The target is a DUF1398 domain-containing protein from Streptococcus gallinaceus.

Target sequence: MFTLEAIQAAHAQFTGPDFLKLIQEFKKMGMKTNTVDIESELVSYAIADEVLQTEGLKVRGSVANVANQTAAQVDLARHQEGQTDFQTFCDDMAAAGIYKWVIDLEKMTCTYYDKANQPVIAEVIPGGE

Starting nanobody, numbered sequentially along the chain: QVQLVESGGGLVQPGGSLRLSCAASGSDFVFRIIGWYRQAPGKQRELVAHIGPYDRIKYADSVKGRFTISRDNAKNTVYLQMNSLKPEDTAVYYCNERAGGWPINYPNDDGGYESWGQGTQVTVSS

Here is the predicted structure of the unmutated complex.
Amino acid sequence: MFTLEAIQAAHAQFTGPDFLKLIQEFKKMGMKTNTVDIESELVSYAIADEVLQTEGLKVRGSVANVANQTAAQVDLARHQEGQTDFQTFCDDMAAAGIYKWVIDLEKMTCTYYDKANQPVIAEVIPGGE
Amino acid sequence: QVQLVESGGGLVQPGGSLRLSCAASGSDFVFRIIGWYRQAPGKQRELVAHIGPYDRIKYADSVKGRFTISRDNAKNTVYLQMNSLKPEDTAVYYCNERAGGWPINYPNDDGGYESWGQGTQVTVSS
Repeated sequence: MFTLEAIQAAHAQFTGPDFLKLIQEFKKMGMKTNTVDIESELVSYAIADEVLQTEGLKVRGSVANVANQTAAQVDLARHQEGQTDFQTFCDDMAAAGIYKWVIDLEKMTCTYYDKANQPVIAEVIPGGE
Repeated sequence: QVQLVESGGGLVQPGGSLRLSCAASGSDFVFRIIGWYRQAPGKQRELVAHIGPYDRIKYADSVKGRFTISRDNAKNTVYLQMNSLKPEDTAVYYCNERAGGWPINYPNDDGGYESWGQGTQVTVSS
């Protein structure tokens, strides 16, 4: 069932090694996208015609007005290699001018956007088949 | 919980080769950072090599050009091919696995998940 309680329970049930399991639970709910917006401090979960939102993480600085793709790529890789926690990752993205990212659950991609809504980084999520 | 099983250690002469294997259980293998550390008697455990998401690889300077790490996702196994072995490569080699970071918050996980294998002895001697 597509509810905030079910989404919060899924987040609470899984750990970092369980990323694909979390993504599969979102798919079972009919979810199409998951968006983290660190400027508005909102996390969005969308199905075909409904969006649920929760409060997101507050970054320690402001989102830079101009994207630095090289810094964003370096900081994303550091996070993916387990070198930063989620707070630090979000702070690093903000400093690099990234204000949101969108996980597309049908395409199994994650796209990172600057404040002009231009894609700066787009990746295929591994193991999505 | 991830279980790690090392194999492939042994006794070899200087200049020889060995291939270590680390079989990992679990469905999220491609999201993990898996690699090898080693510890010689009286020394601290040190990184040898690891492979992470998108096949990002790091080697210790002491093994670059001699050791090759690779991954077989179908078998959930990481290999360390060790060529041109030297007596100073003698150590217990441990497989290690860590969770990578992803752009989703896990409120009950600090991102510090880590598992170690039991170790396999590599001895390089005449």

The structures and outcomes here are model predictions, plausible but never checked by experiment.

## Design 1

We begin with the binder changes F31->P, R98->I, W102->Y and P103->A. F31 and W102 both touch target F19 and P126, R98 hydrogen-bonds to the backbone of target E81, and P103 sits against target F89, W101 and C110.

This ranks far worse than the start, and the model cannot place the binder reliably. Shrinking several hydrophobic side chains together probably costs too much packing.

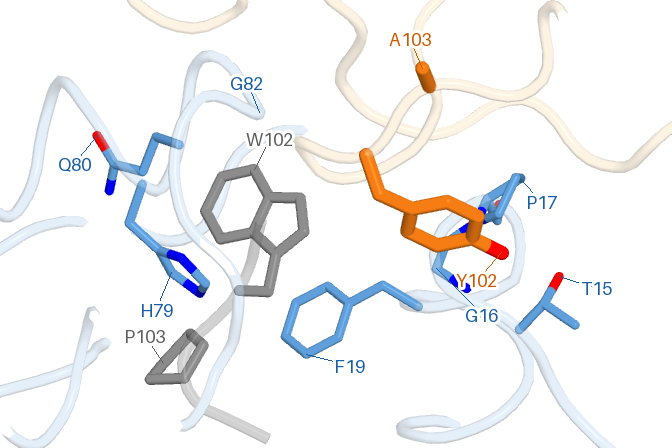
W102->Y and P103->A are overlaid on the earlier pose near target F19 and H79, with old side chains gray, new ones orange and target residues blue. Each close-up shows one of several predicted models, with close polar atoms joined by dashes; the text goes by what most predictions agree on, which may be fewer bonds.

## Design 2

Next come V30->P, G101->T, Y106->R and Y113->V. V30 touches target P126, and G101 bonds backbone to backbone with target H79 and Q80. Y106 covers target F14, T15, G16, F19 and L22, while Y113 meets target P17.

The design ranks worse. P30 and T101 retain contact, but R106 only grazes target H11 and F86, and V113 loses its partner. The missing tyrosine packing may contribute.

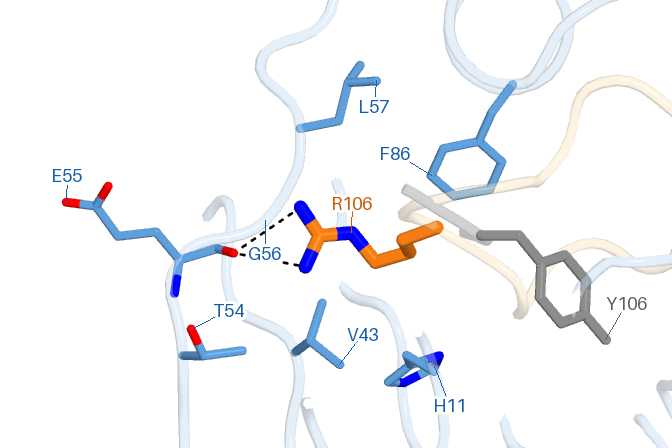
Y106->R is shown with target H11 and F86.

## Design 3

R56->L replaces a CDR2 residue that touches target A77 and hydrogen-bonds to target Q80. P103->W replaces the CDR3 proline beside target W101.

The pair ranks far worse, with no dependable pose. Leucine cannot make arginine's side-chain hydrogen bond, and tryptophan may overfill the proline's site.

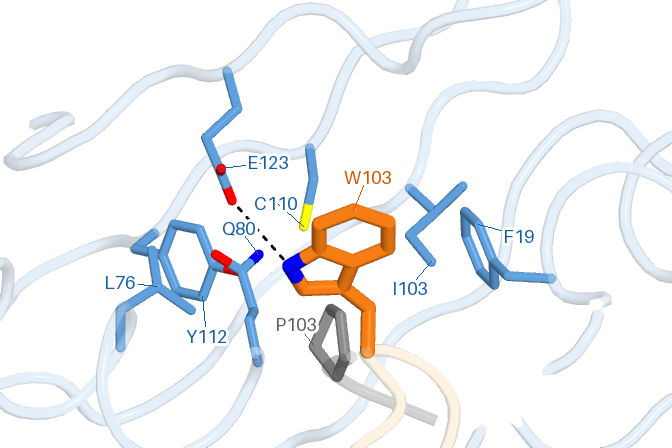
P103->W is shown among target F19, I103 and Y112.

## Design 4

Now we try V30->I, beside target P126, and N105->Y. N105 touches target F86, and its backbone bonds to target H11.

The ranking hardly moves, so we stay with the start. I30 keeps its contact, and Y105 reaches target V43, G56 and L57 as well as F86. Losing the H11 bond and some binder D28 contacts may offset that gain.

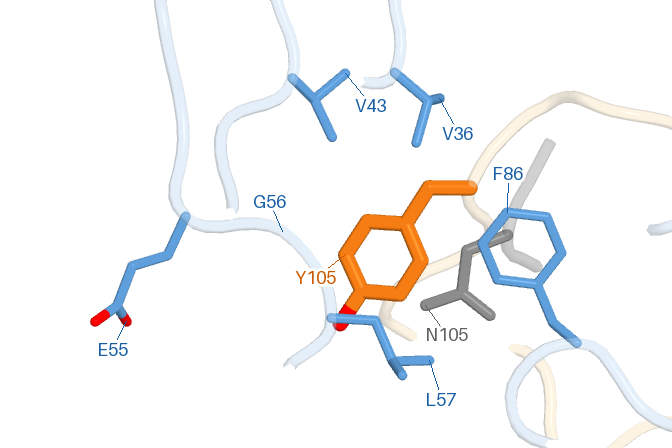
N105->Y is shown with target V43, L57 and F86.

## Design 5

V30->I, by target P126, now comes with Y106->L, at the tyrosine lying across target F14, T15, G16, F19 and L22.

This ranks about level with the start and is set aside. L106 retains only target T15 and G16, while binder W102 gains a bond to that glycine's backbone. The aromatic ring appears dispensable.

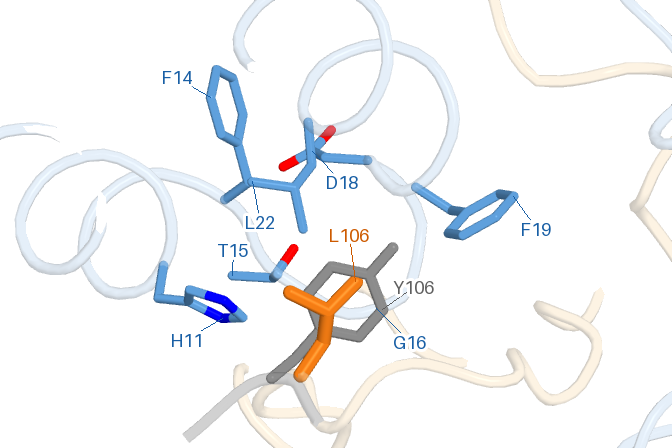
Y106->L is shown with target T15, G16 and F19.

## Design 6

Here V30->I and N105->Y, by target P126 and F86 respectively, join R32->F and D55->G. R32 only brushes target P17, and D55 has no lasting contact.

The combination ranks better and becomes the working design, with all four changes. F32 rests against target P17, a natural partner for an aromatic ring, and Y105 again covers target V43, G56, L57 and F86. Comparison with design 4 points to F32, G55 or both. G55 makes no steady contact, so it could be acting through loop shape.

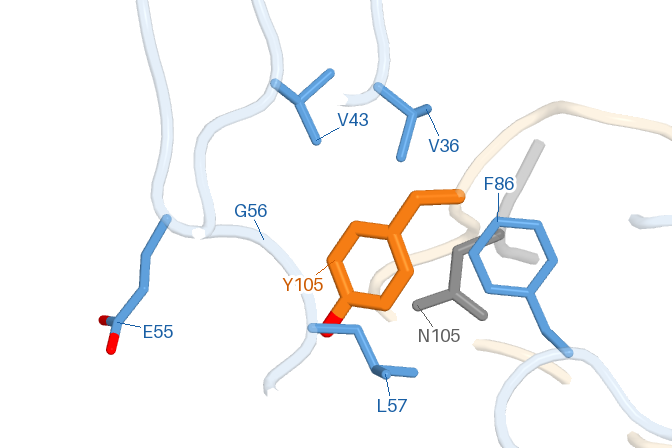
N105->Y is shown beside target V43, G56 and L57.

## Design 7

We try F32->K, Y54->G, Y105->F and D110->Y. F32 contacts target P17, Y54 spans target Q80, E123 and P126, Y105 covers the patch around target L57, and D110 touches target T15.

Against the working design, this ranks far worse. K32 bonds to the backbone of target P17 and Y110 adds target G16, but G54 loses contact and F105 shifts to target V43 and Y45. Lost aromatic packing is a plausible cause.

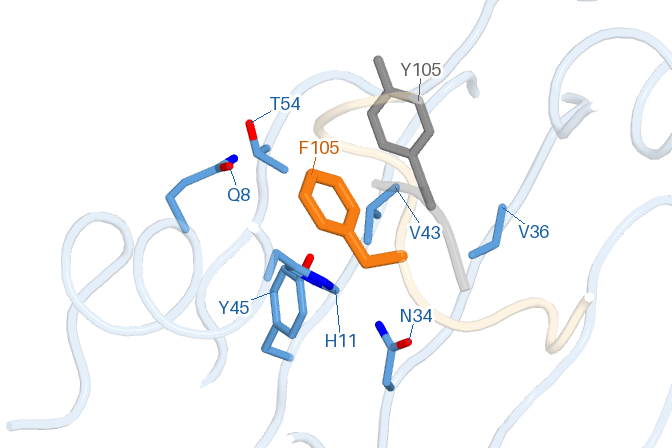
Y105->F is shown with target V43 and Y45.

## Design 8

G101->Q, Y106->N, P107->T and Y113->N all lie in CDR3. G101 bonds to the target backbone at H79 and Q80. The others touch target T15 and G16, H11, and P17, respectively.

The result ranks far worse, and the pose is uncertain. Polar replacements may pack poorly here, and glutamine may crowd the backbone pairing.

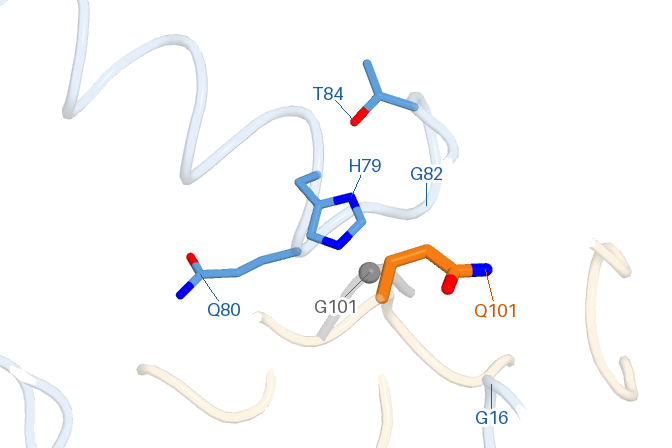
G101->Q is shown beside target H79 and Q80.

## Design 9

The changes are H50->R, Y54->I, W102->M and P103->V. H50 grazes target E81, and Y54 spans target Q80, E123 and P126. W102 contacts target G16, F19, H79 and P126, while P103 meets target W101, I103 and C110.

It ranks far worse, without a trustworthy pose. Most replacements are still hydrophobic, which suggests that shape matters too.

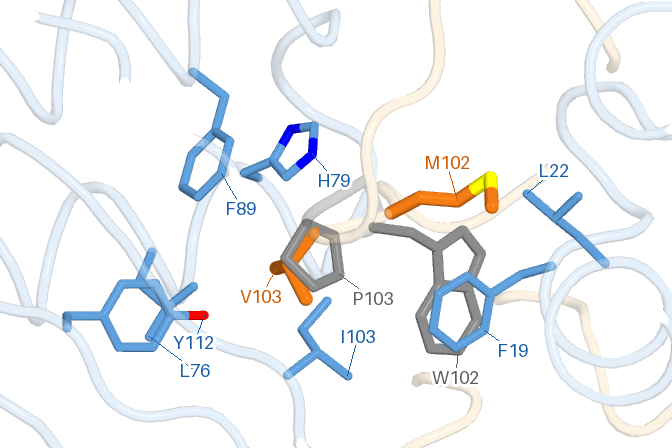
P103->V and W102->M are shown near target F19, H79 and I103.

## Design 10

A99->Q changes a residue in light contact with target P17 and G82. With it comes Y106->L, at the tyrosine now touching target T15 and G16.

This ranks better, and both changes enter the working design. Q99 reaches target G16, while L106 only skims target H11, G16 and L22. Binder W102 gains target I125, and binder N108 bonds to the backbone of target H11. Y106->L brought no evident gain in design 5, so glutamine's reach may help, or the loop may settle better with both.

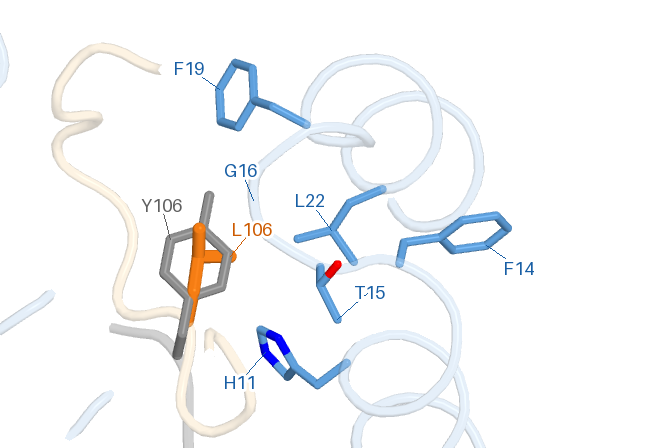
Y106->L is shown with target H11, G16 and L22.

## Design 11

Consider P53->V, Q99->A, Y105->G and N108->P. P53 touches target P126, Q99 touches target G16, Y105 covers the patch around target L57, and N108 bonds to target H11.

The design ranks far worse. V53 keeps its contact, but A99 and G105 barely reach the target, and P108, which cannot donate a hydrogen bond, loses hold. These losses probably add up.

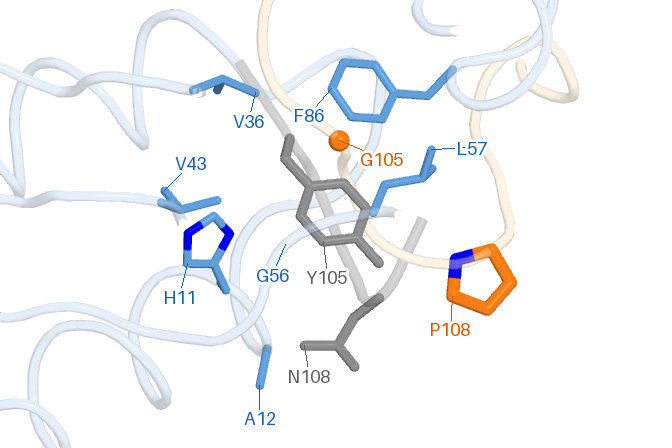
Y105->G and N108->P are shown near target H11, L57 and F86.

## Design 12

G101->N and P103->Y alter the CDR3 stretch whose backbone bonds to target H79, Q80 and W101.

Together they rank far worse, and no reliable pose emerges. Glycine's flexibility and proline's rigid ring may be what shapes this loop to fit.

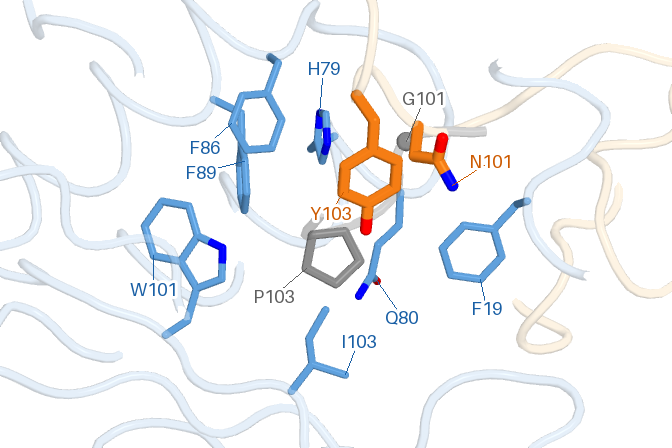
P103->Y and G101->N are overlaid on the earlier pose near target H79 and W101.

## Design 13

In CDR1 we make I30->R and F31->V. I30 brushes target P126, and F31 lies against target L20 and G127.

The pair ranks better and joins the working design. R30 packs against target G127 and forms a salt bridge with target E129, while V31 keeps target L20. The charge pairing is a likely contributor, though neither change is tried alone.

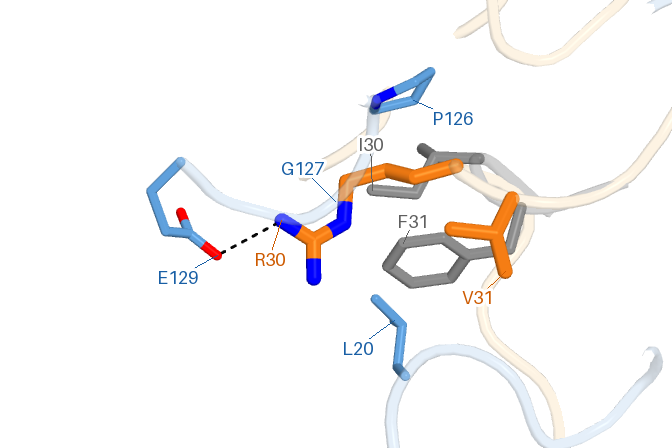
F31->V and I30->R are shown with target L20, G127 and E129.

## Design 14

Next are D28->M, Y54->L, R98->K and G101->S. D28 touches target L20, and Y54 spans target Q80, E123 and P126. R98 and G101 bond to the target backbone, at E81 and at H79 and Q80 respectively.

This ranks far worse, with the binder's placement unresolved. Even modest substitutions may disturb the fit around target Q80.

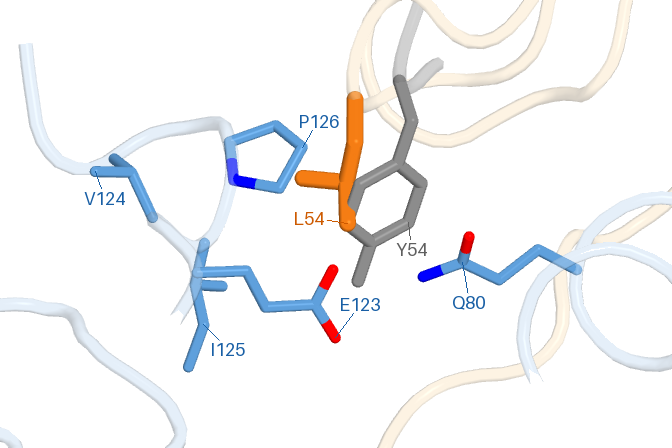
Y54->L is shown with target Q80, E123 and P126.

## Design 15

D28->A trims the residue beside target L20. P103->H replaces the proline against target I103 and C110.

The design ranks far worse and has no dependable pose. Histidine may be too bulky and polar for this hydrophobic site, though the D28 change could also contribute.

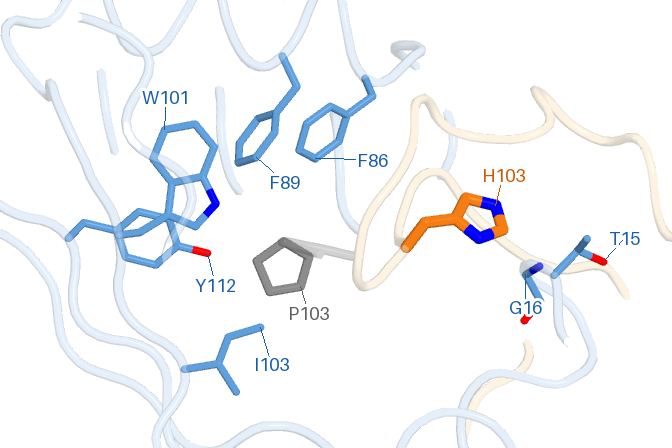
P103->H is overlaid on the earlier pose near target F89, W101 and I103.

## What the predictions favor

Design 13 is the best overall, ranking far better than the start with a confidently predicted interface. Relative to the start, it carries V30->R, F31->V, R32->F, D55->G, A99->Q, N105->Y and Y106->L.

Final sequence: QVQLVESGGGLVQPGGSLRLSCAASGSDFRVFIIGWYRQAPGKQRELVAHIGPYGRIKYADSVKGRFTISRDNAKNTVYLQMNSLKPEDTAVYYCNERQGGWPIYLPNDDGGYESWGQGTQVTVSS

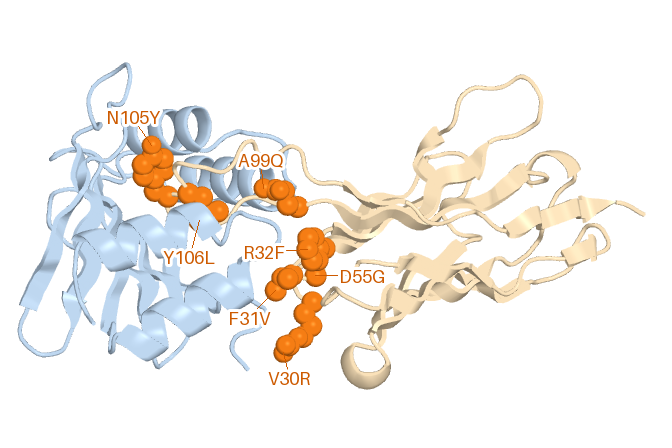
The final complex has the target in pale blue, the binder in pale orange and the changed side chains as orange spheres.

The predictions favor a CDR3 core of G101, W102, P103 and I104. It bonds through its backbone to target H79, Q80 and W101, and packs hydrophobic side chains against target F19, F26, I103 and I125. Beside it, binder Y54 lays an aromatic ring across target Q80, E123 and P126, and arginines at binder 56 and 98 bond to target Q80 and E81.

Around that core, the favored binder has aromatics at 32 and 105, facing target P17 and the patch around target L57. It has a positive charge at 30 for target E129, and glutamine at 99 reaching target G16. Smaller hydrophobic residues suffice at binder 31 and 106.

The predictions argue against replacing binder Y54, G101, W102 or P103. Every design that does so ranks worse, although each also carries other changes, so their individual importance remains an inference.